The site on this SnoaL-like domain-containing protein from Nocardioides posed a mixed chemical problem. Its helices, strands and loops placed acidic, basic and histidine side chains among aliphatic and aromatic ones, so a binder had to cover nonpolar surface without leaving polar groups short of partners. The binder was a 117-residue nanobody (VHH), numbered sequentially along its chain rather than by an antibody scheme. All structures and binding outcomes here were computed, and none was measured.

Target sequence: MDDPVVAQLAAYNAHDVDGFVACYAVDAVVTSGDGRSLMTGHAEMRDAYSRLFAHHADVHADVIERLCERDWVVDHERVLTGGETTGYVVAYQVRDGVISRVVILGD

Starting nanobody: QVQLQESGGGLVQPGGSLRLSCAASGSTVSNYDAGWYRQAPGKQREPVAISEIGSPPEYAEPVKGRFTISRDNAQNKVYLQMNSLKPEDTAVYYCWLKNLGIFRTSWGQGTQVTVSS

Predicted structure:
Amino acid sequence: MDDPVVAQLAAYNAHDVDGFVACYAVDAVVTSGDGRSLMTGHAEMRDAYSRLFAHHADVHADVIERLCERDWVVDHERVLTGGETTGYVVAYQVRDGVISRVVILGD
Amino acid sequence: QVQLQESGGGLVQPGGSLRLSCAASGSTVSNYDAGWYRQAPGKQREPVAISEIGSPPEYAEPVKGRFTISRDNAQNKVYLQMNSLKPEDTAVYYCWLKNLGIFRTSWGQGTQVTVSS
């Protein structure tokens, strides 16, 4: 997998849970900007994204701007969910060809 | 951006009832998981009730059978009906909505519930 951040975006927009989760380390951790744990590991991610795609057929993410530094990718995204679009910033840490950490940044 | 405003708290005698309301603006509550947390003075915040889309509501053990979470999509609100209140239920109650698309949880400012003789 050459770029797991690009691959996970493609899987997200295809509503492909298996393809999406495969881009992440088995022990990947998703946290908020203040350090709270939101999800850890494939099982929690599979549950969350299966529910998202099952209940929001329109869900779609667009990357507006991407910054890369060393093993980090920071994306400004706009995400359509249930007819509403929300912008956010998300940071991904890539290790060994998969995403090992995600930090969800702010309002 | 989602803005949340709780109301319906107050002082009530043990055994009484209150209905908390959470009004959302800037978004449609039917698109989100919703829930309630509470925090008593000097204690850690704890979950109370969770309404995940597509699933039955779940409740913390201390409130099962007494509290009910519900939604009114027409008024864009989430409710917490609290019956058979006990002094142990005294806390600030917070509603939340979670946008699964961006992993964002929005919180209200909280409403005080005081159960006292």

The starting nanobody reached the target's Glu84 and His56 with CDR1, and Arg51 with both CDR1 and CDR2. CDR3 lay against a largely nonpolar surface that included the target's Met39, Tyr49, Val79 and Tyr88. Each step mutated the running best, initially this design, and was compared with it.

## Step 1: L100Y

L100Y, in CDR3, had a large negative predicted effect. Leu100 had rested against the target's helical Arg51 and Leu52, whereas the tyrosine variant could not be placed reliably on the target. A rigid aromatic ring may have been too bulky there, and the mutation was dropped.

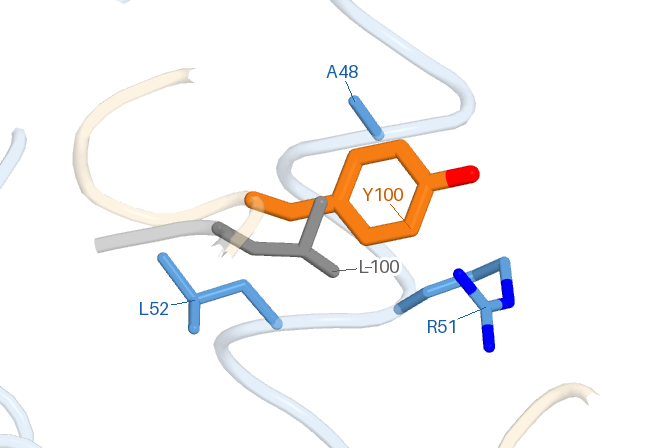
L100Y near the target's Ala48, Arg51 and Leu52, with the old side chain gray, the new one orange and target residues blue. Only one of the repeated predictions is pictured each time, with dashes for its possible hydrogen bonds; the text goes by what most predictions agree on, which may be fewer bonds.

## Step 2: G54L

With G54L in CDR2, the nanobody was predicted to bind more weakly. Gly54 had only grazed the target's His55, and leucine covered both Ala54 and His55. However, the binder's Asn31 stopped resting on target Gly82, and its Glu52 came near the like-charged target Asp47. These shifts may have outweighed the added contact, and glycine stayed.

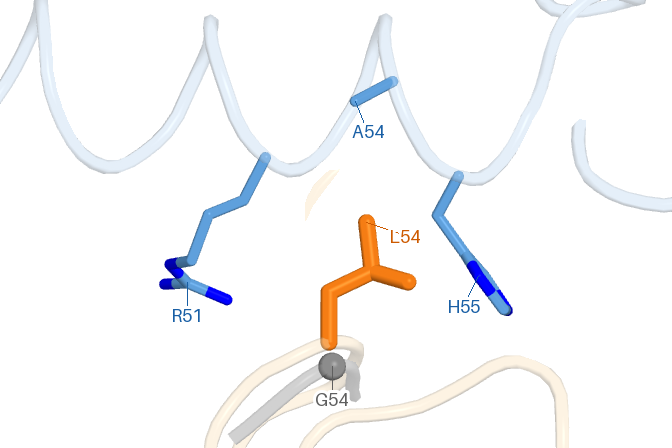
G54L beside the target's Arg51, Ala54 and His55.

## Step 3: I102T

Predicted affinity was higher after I102T, in CDR3. Isoleucine had touched Val79, Thr86 and Tyr88 on the target's strands, and threonine kept Val79 and Tyr88. The binder's Asn99 gained a hydrogen bond to target Thr86, and Leu100 reached target His56. The smaller, still branched side chain may have let its neighbours settle closer. This became the running best.

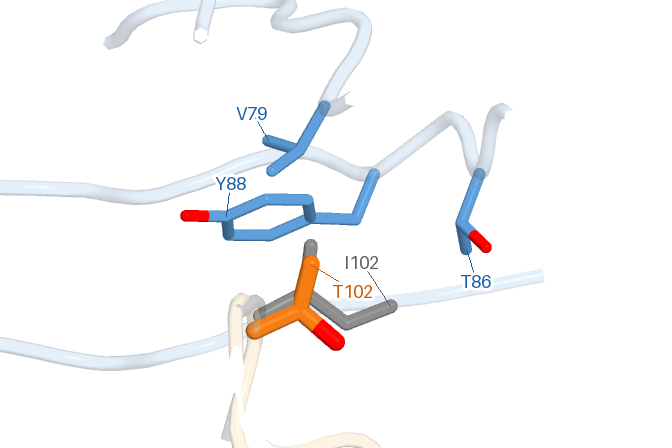
I102T with the target's Val79, Thr86 and Tyr88.

## Step 4: N31L/I53P

N31L/I53P, spanning CDR1 and CDR2, lowered predicted affinity sharply and was discarded. Asn31 had hydrogen-bonded to the target's His56, Gly82 and Glu84, while Ile53 had lain against His55 and made a backbone hydrogen bond to Arg51. No dependable binding geometry emerged for the variant. Leucine lacks asparagine's polar amide and proline lacks a backbone NH, so either could have been responsible.

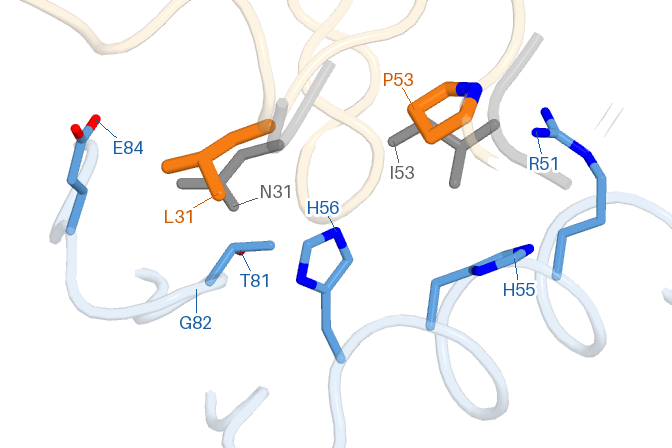
N31L/I53P with the target's Arg51, His55, His56, Gly82 and Glu84.

## Step 5: I53L

I53L left predicted affinity essentially unchanged. Like isoleucine, leucine sat against the target's His55, and its backbone hydrogen bond went to His55 instead of Arg51. This CDR2 position seemed to accept either aliphatic shape. The running best kept isoleucine.

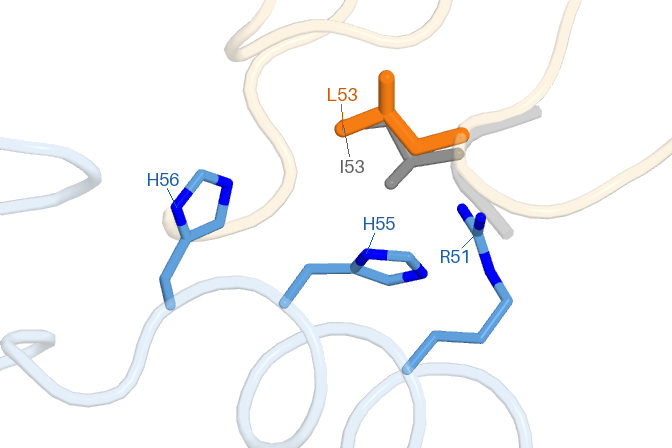
I53L near the target's Arg51, His55 and His56.

## Step 6: I53T/F103W

The predicted effect of I53T/F103W was neutral. Thr53 still touched the target's His55 but lost the backbone bond to Arg51. In CDR3, Trp103 kept phenylalanine's contacts with target Met39, Ala48 and Tyr49, gave up Ile104 and added a hydrogen bond to Tyr49. Elsewhere, the binder's Asn31 and Tyr32 lost hydrogen bonds to target His56 and Glu84, respectively. Gains and losses may have cancelled, and neither mutation was kept.

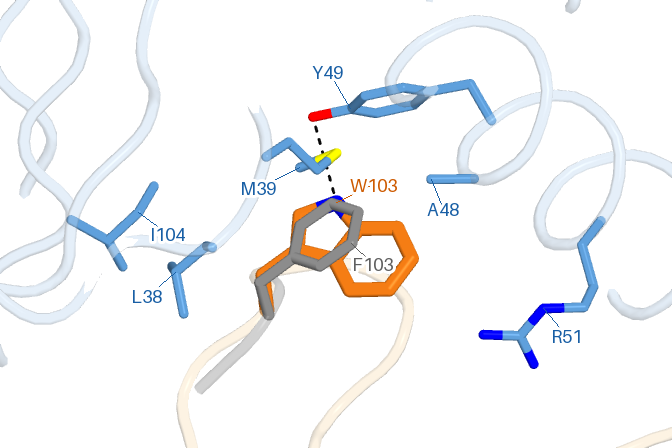
F103W among the target's Leu38, Met39, Ala48, Tyr49 and Ile104.

## Step 7: N31D

The N31D variant was predicted to bind far more weakly and was rejected. Asn31's network with the target's His56, Gly82 and Glu84 gave way to a complex too uncertain to interpret. Aspartate is nearly the same shape as asparagine, but its side chain cannot donate hydrogen bonds. It probably served the Gly82 backbone poorly and was repelled by Glu84.

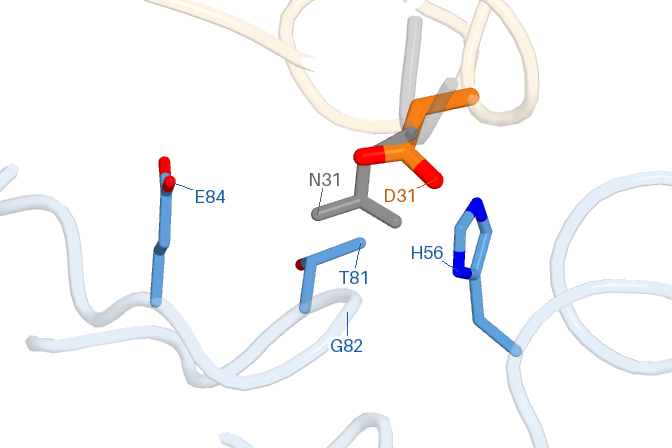
N31D with the target's His56, Thr81, Gly82 and Glu84.

## Step 8: E52W

E52W, in CDR2, made little difference to predicted affinity. Glu52 had formed a salt bridge with the target's Arg51 at the start, but in the running best it merely leaned against that residue. Tryptophan hardly reached Arg51, which suggested that the contact was dispensable. Glutamate was retained.

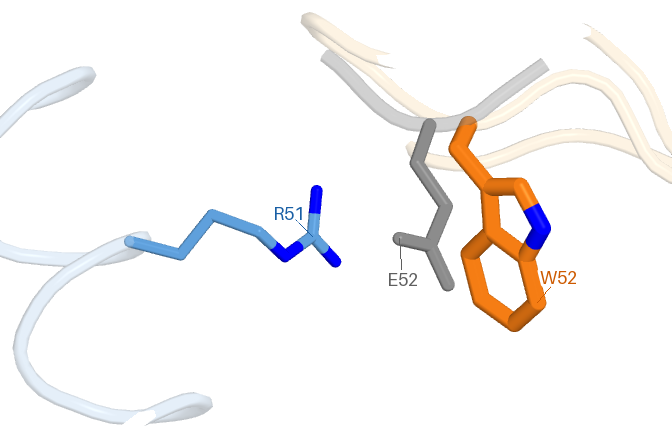
E52W beside the target's Arg51.

## Step 9: S55R

With S55R, also in CDR2, the design was predicted to bind more tightly. Serine had made no lasting target contact. Arginine was long enough to form a salt bridge with Asp47 on the target's helix and to lie along Arg51, while the binder's Tyr32 settled against target Glu84. The new contacts apparently outweighed having two positive charges close together. S55R joined the running best.

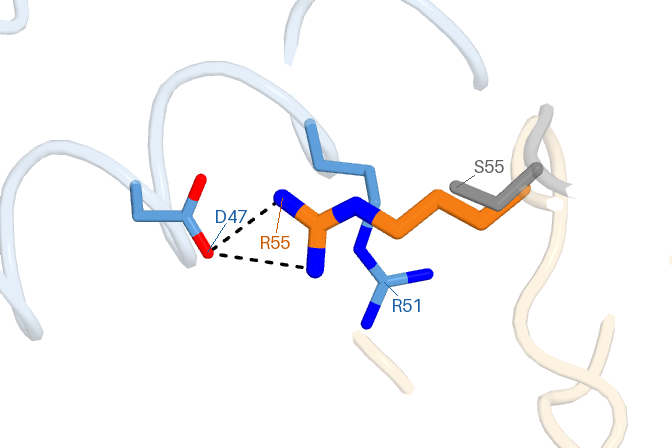
S55R with the target's Asp47 and Arg51.

## Step 10: G54N/N99T

For G54N/N99T, the predicted effect was strongly negative. Asn54 brushed the target's His55 much as glycine had. In CDR3, Thr99 lost asparagine's hydrogen bond to target Thr86 and only skimmed Tyr88. Backbone hydrogen bonds from the binder's Ile53 to target Arg51 and from Gly101 to target Tyr12 also disappeared. Both loops seemed disturbed, but the blame could not be divided, and the pair was dropped.

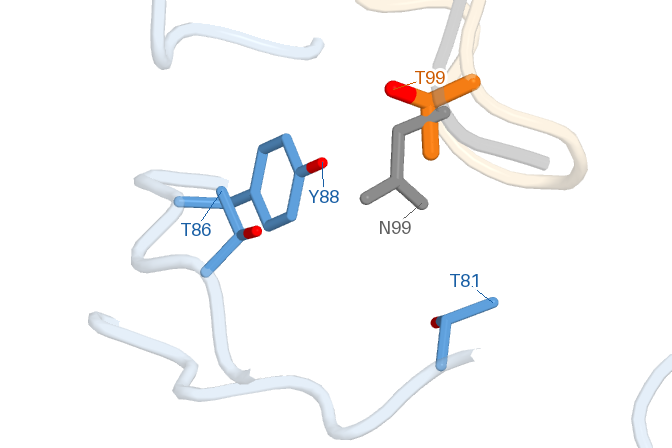
N99T near the target's Thr81, Thr86 and Tyr88.

## Step 11: S27R/Y32V

Predicted affinity was lower with the CDR1 pair S27R/Y32V. Arg27 replaced serine's hydrogen bond to the target's Glu84 with a salt bridge, and also bonded to Thr86. Tyr32 had both covered and hydrogen-bonded to Glu84, whereas valine made no stable contact. Losing the tyrosine may have cost more than the arginine supplied, though neither was tested alone. Neither was carried forward.

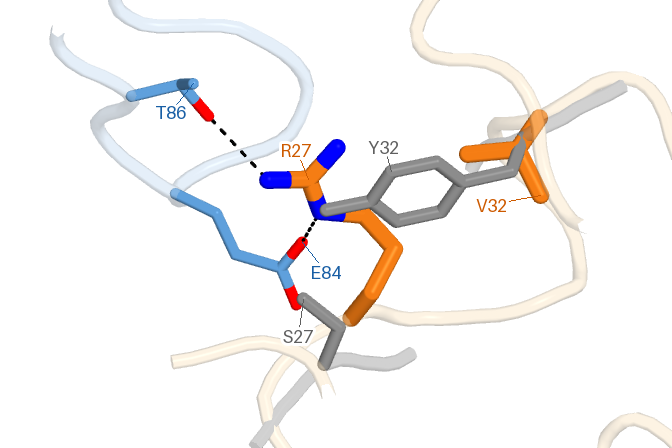
S27R/Y32V with the target's Glu84 and Thr86.

## Step 12: D33G

D33G, in CDR1, made predicted binding much weaker. Asp33 had formed a salt bridge with the target's Arg51, and glycine offered nothing in its place. The binder's Tyr32, Ile53 and Leu100 also lost contacts, with target Glu84, Arg51 and Leu52 respectively. The ion pair may thus have helped position all three loops. Aspartate stayed.

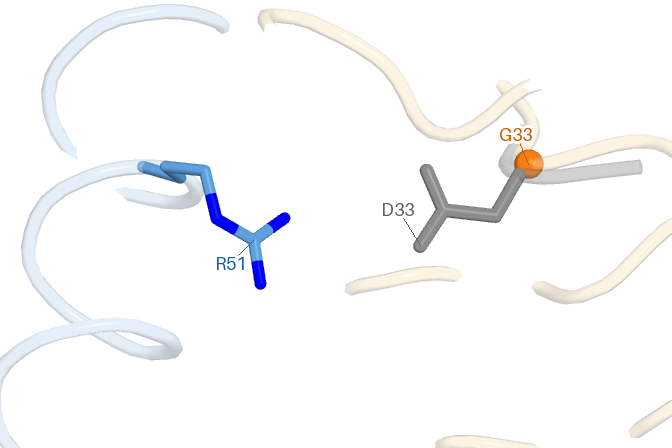
D33G opposite the target's Arg51.

## Step 13: T28K/G101V

T28K/G101V had a positive predicted effect. In CDR1, Lys28 kept threonine's backbone hydrogen bond to the target's Glu84 and also lay against that residue. In CDR3, Val101 traded glycine's backbone bond to target Tyr12 for contact with Val79, Thr81 and Tyr88, a strand surface well suited to a small hydrophobic group. The binder's Asn31 lost hydrogen bonds to target His56 and Gly82, and Tyr32 lost its bond to Glu84. Both mutations entered the running best, with their separate contributions unresolved.

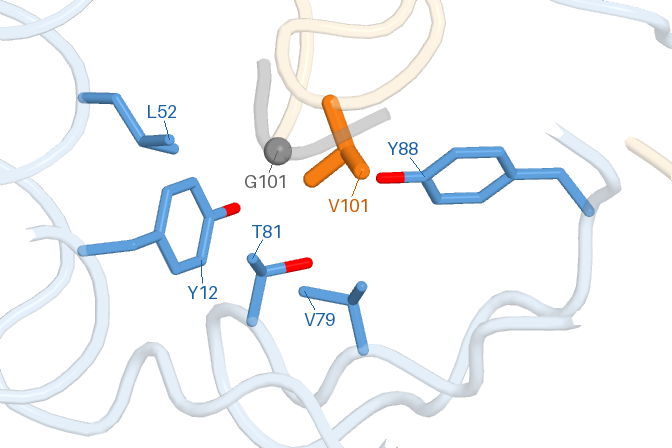
G101V among the target's Tyr12, Leu52, Val79, Thr81 and Tyr88.

## Step 14: D33L

Predicted affinity fell steeply with D33L, which was set aside. In place of aspartate's salt bridge, leucine made only glancing contact with the target's Arg51 and His55. CDR1 rearranged its bonds: Lys28 gained a salt bridge to target Glu84, but its backbone bond and Ser27's hydrogen bond to that residue were lost. Since neither glycine nor leucine could stand in, position 33 probably needed the negative charge.

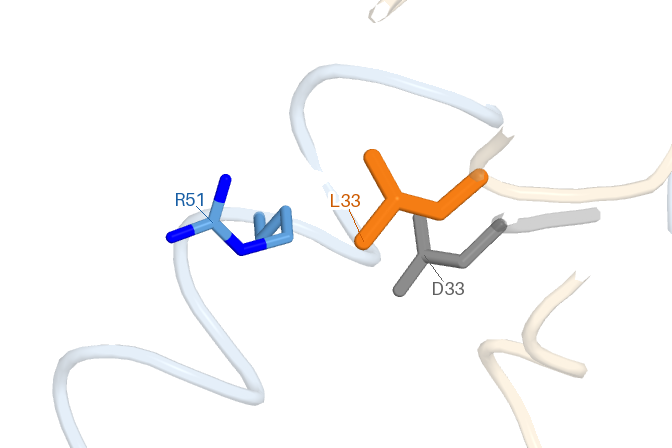
D33L opposite the target's Arg51.

## Step 15: V101D

The design carrying V101D was predicted to bind much more weakly. Aspartate hydrogen-bonded to the target's Tyr12 and touched Leu52, but abandoned valine's contacts with Val79, Thr81 and Tyr88. One hydrogen bond was probably poor compensation for stripping water from a carboxylate in such nonpolar surroundings. Valine remained.

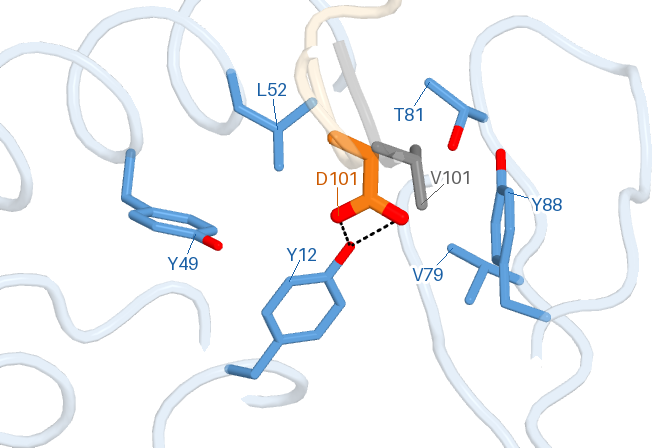
V101D with the target's Tyr12, Leu52, Val79, Thr81 and Tyr88.

## Step 16: K28S

K28S had no appreciable predicted effect, and lysine was kept. Serine no longer lay against the target's Glu84 but preserved the backbone hydrogen bond to it. The lysine side chain therefore seemed to add little, which pointed indirectly to Val101 as the likelier source of the gain in step 13.

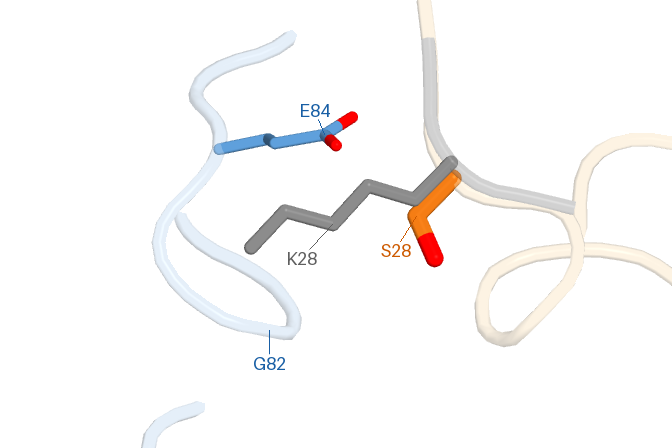
K28S near the target's Gly82 and Glu84.

## Step 17: G54N

G54N on its own gave lower predicted affinity and was not adopted. Asparagine lightly touched the target's Ala54 as well as His55, which glycine had grazed. The binder's Ser30 gained a backbone bond to target His55, but Ile53 lost its own to Arg51, as in step 10. Leucine had also been unfavorable here, so the loop may have depended on glycine's small size or backbone freedom.

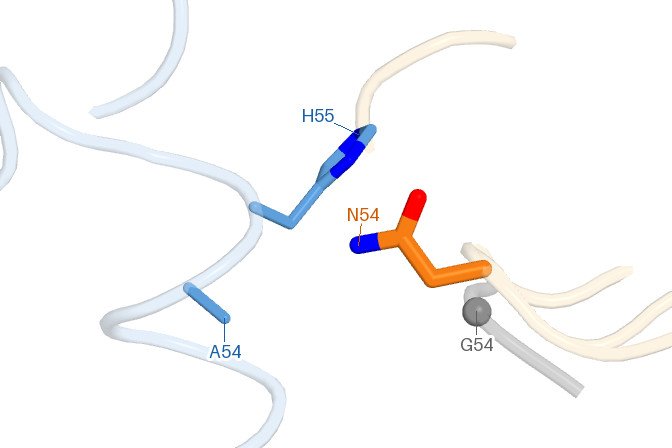
G54N beside the target's Ala54 and His55.

## Step 18: L100Q

With L100Q, predicted affinity stayed about level. By then Leu100 made only marginal contact with the target's Arg51, Leu52 and His56, and glutamine exchanged these for a hydrogen bond to His56. A flexible polar side chain apparently fitted where tyrosine, in the starting design, had not. Leucine was retained.

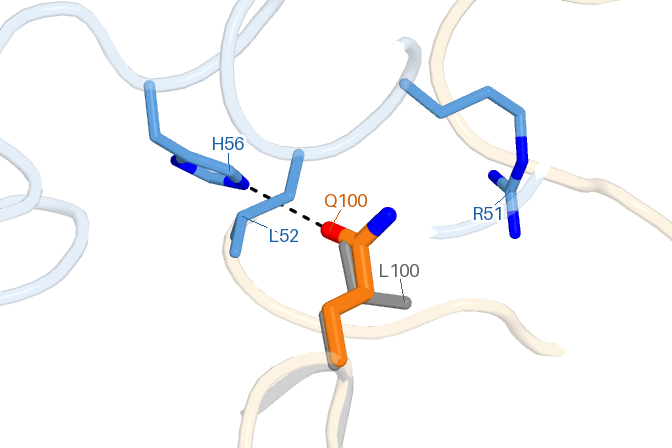
L100Q with the target's Arg51, Leu52 and His56.

## The resulting design

The best design overall came from step 13 and carried T28K/S55R/G101V/I102T. It was predicted to bind far more tightly than the starting nanobody, with moderate confidence in the modelled interface.

Final nanobody: QVQLQESGGGLVQPGGSLRLSCAASGSKVSNYDAGWYRQAPGKQREPVAISEIGRPPEYAEPVKGRFTISRDNAQNKVYLQMNSLKPEDTAVYYCWLKNLVTFRTSWGQGTQVTVSS

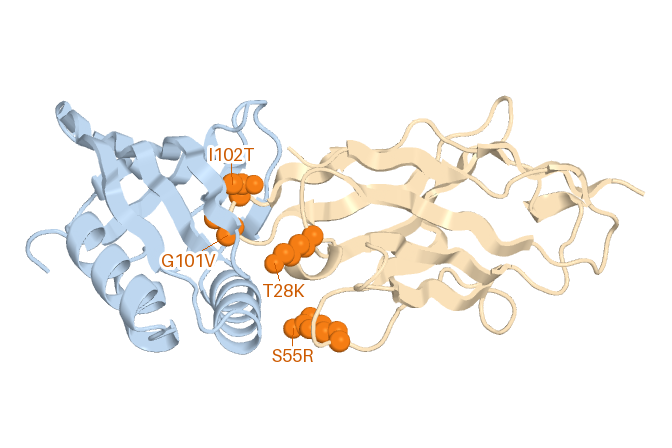
The whole final complex, with the target pale blue, the binder pale orange and side chains that differ from the start as orange spheres.

## What the target wants

On the target's helical side, the predictions favored complementary charges: the binder's Asp33 facing Arg51, and Arg55 reaching Asp47. Near the target's His56 and Glu84, they favored a neutral hydrogen-bond donor, Asn31, supported by Ser27 and the backbone of residue 28.

In CDR3, the predictions favored compact side chains against the target's strands, with hydrophobic Val101 on Val79, Thr81 and Tyr88, and Thr102 beside it. The aromatic Phe103 occupied the patch formed by target Leu38, Met39, Ala48, Tyr49 and Ile104, although no nonaromatic replacement was tried.

Binder positions 28, 52 and 53 tolerated some substitution, as did position 100 with glutamine. The predictions argued against removing the acid at 33, introducing one at 31 or 101, replacing Gly54 with a larger residue, or placing tyrosine at 100.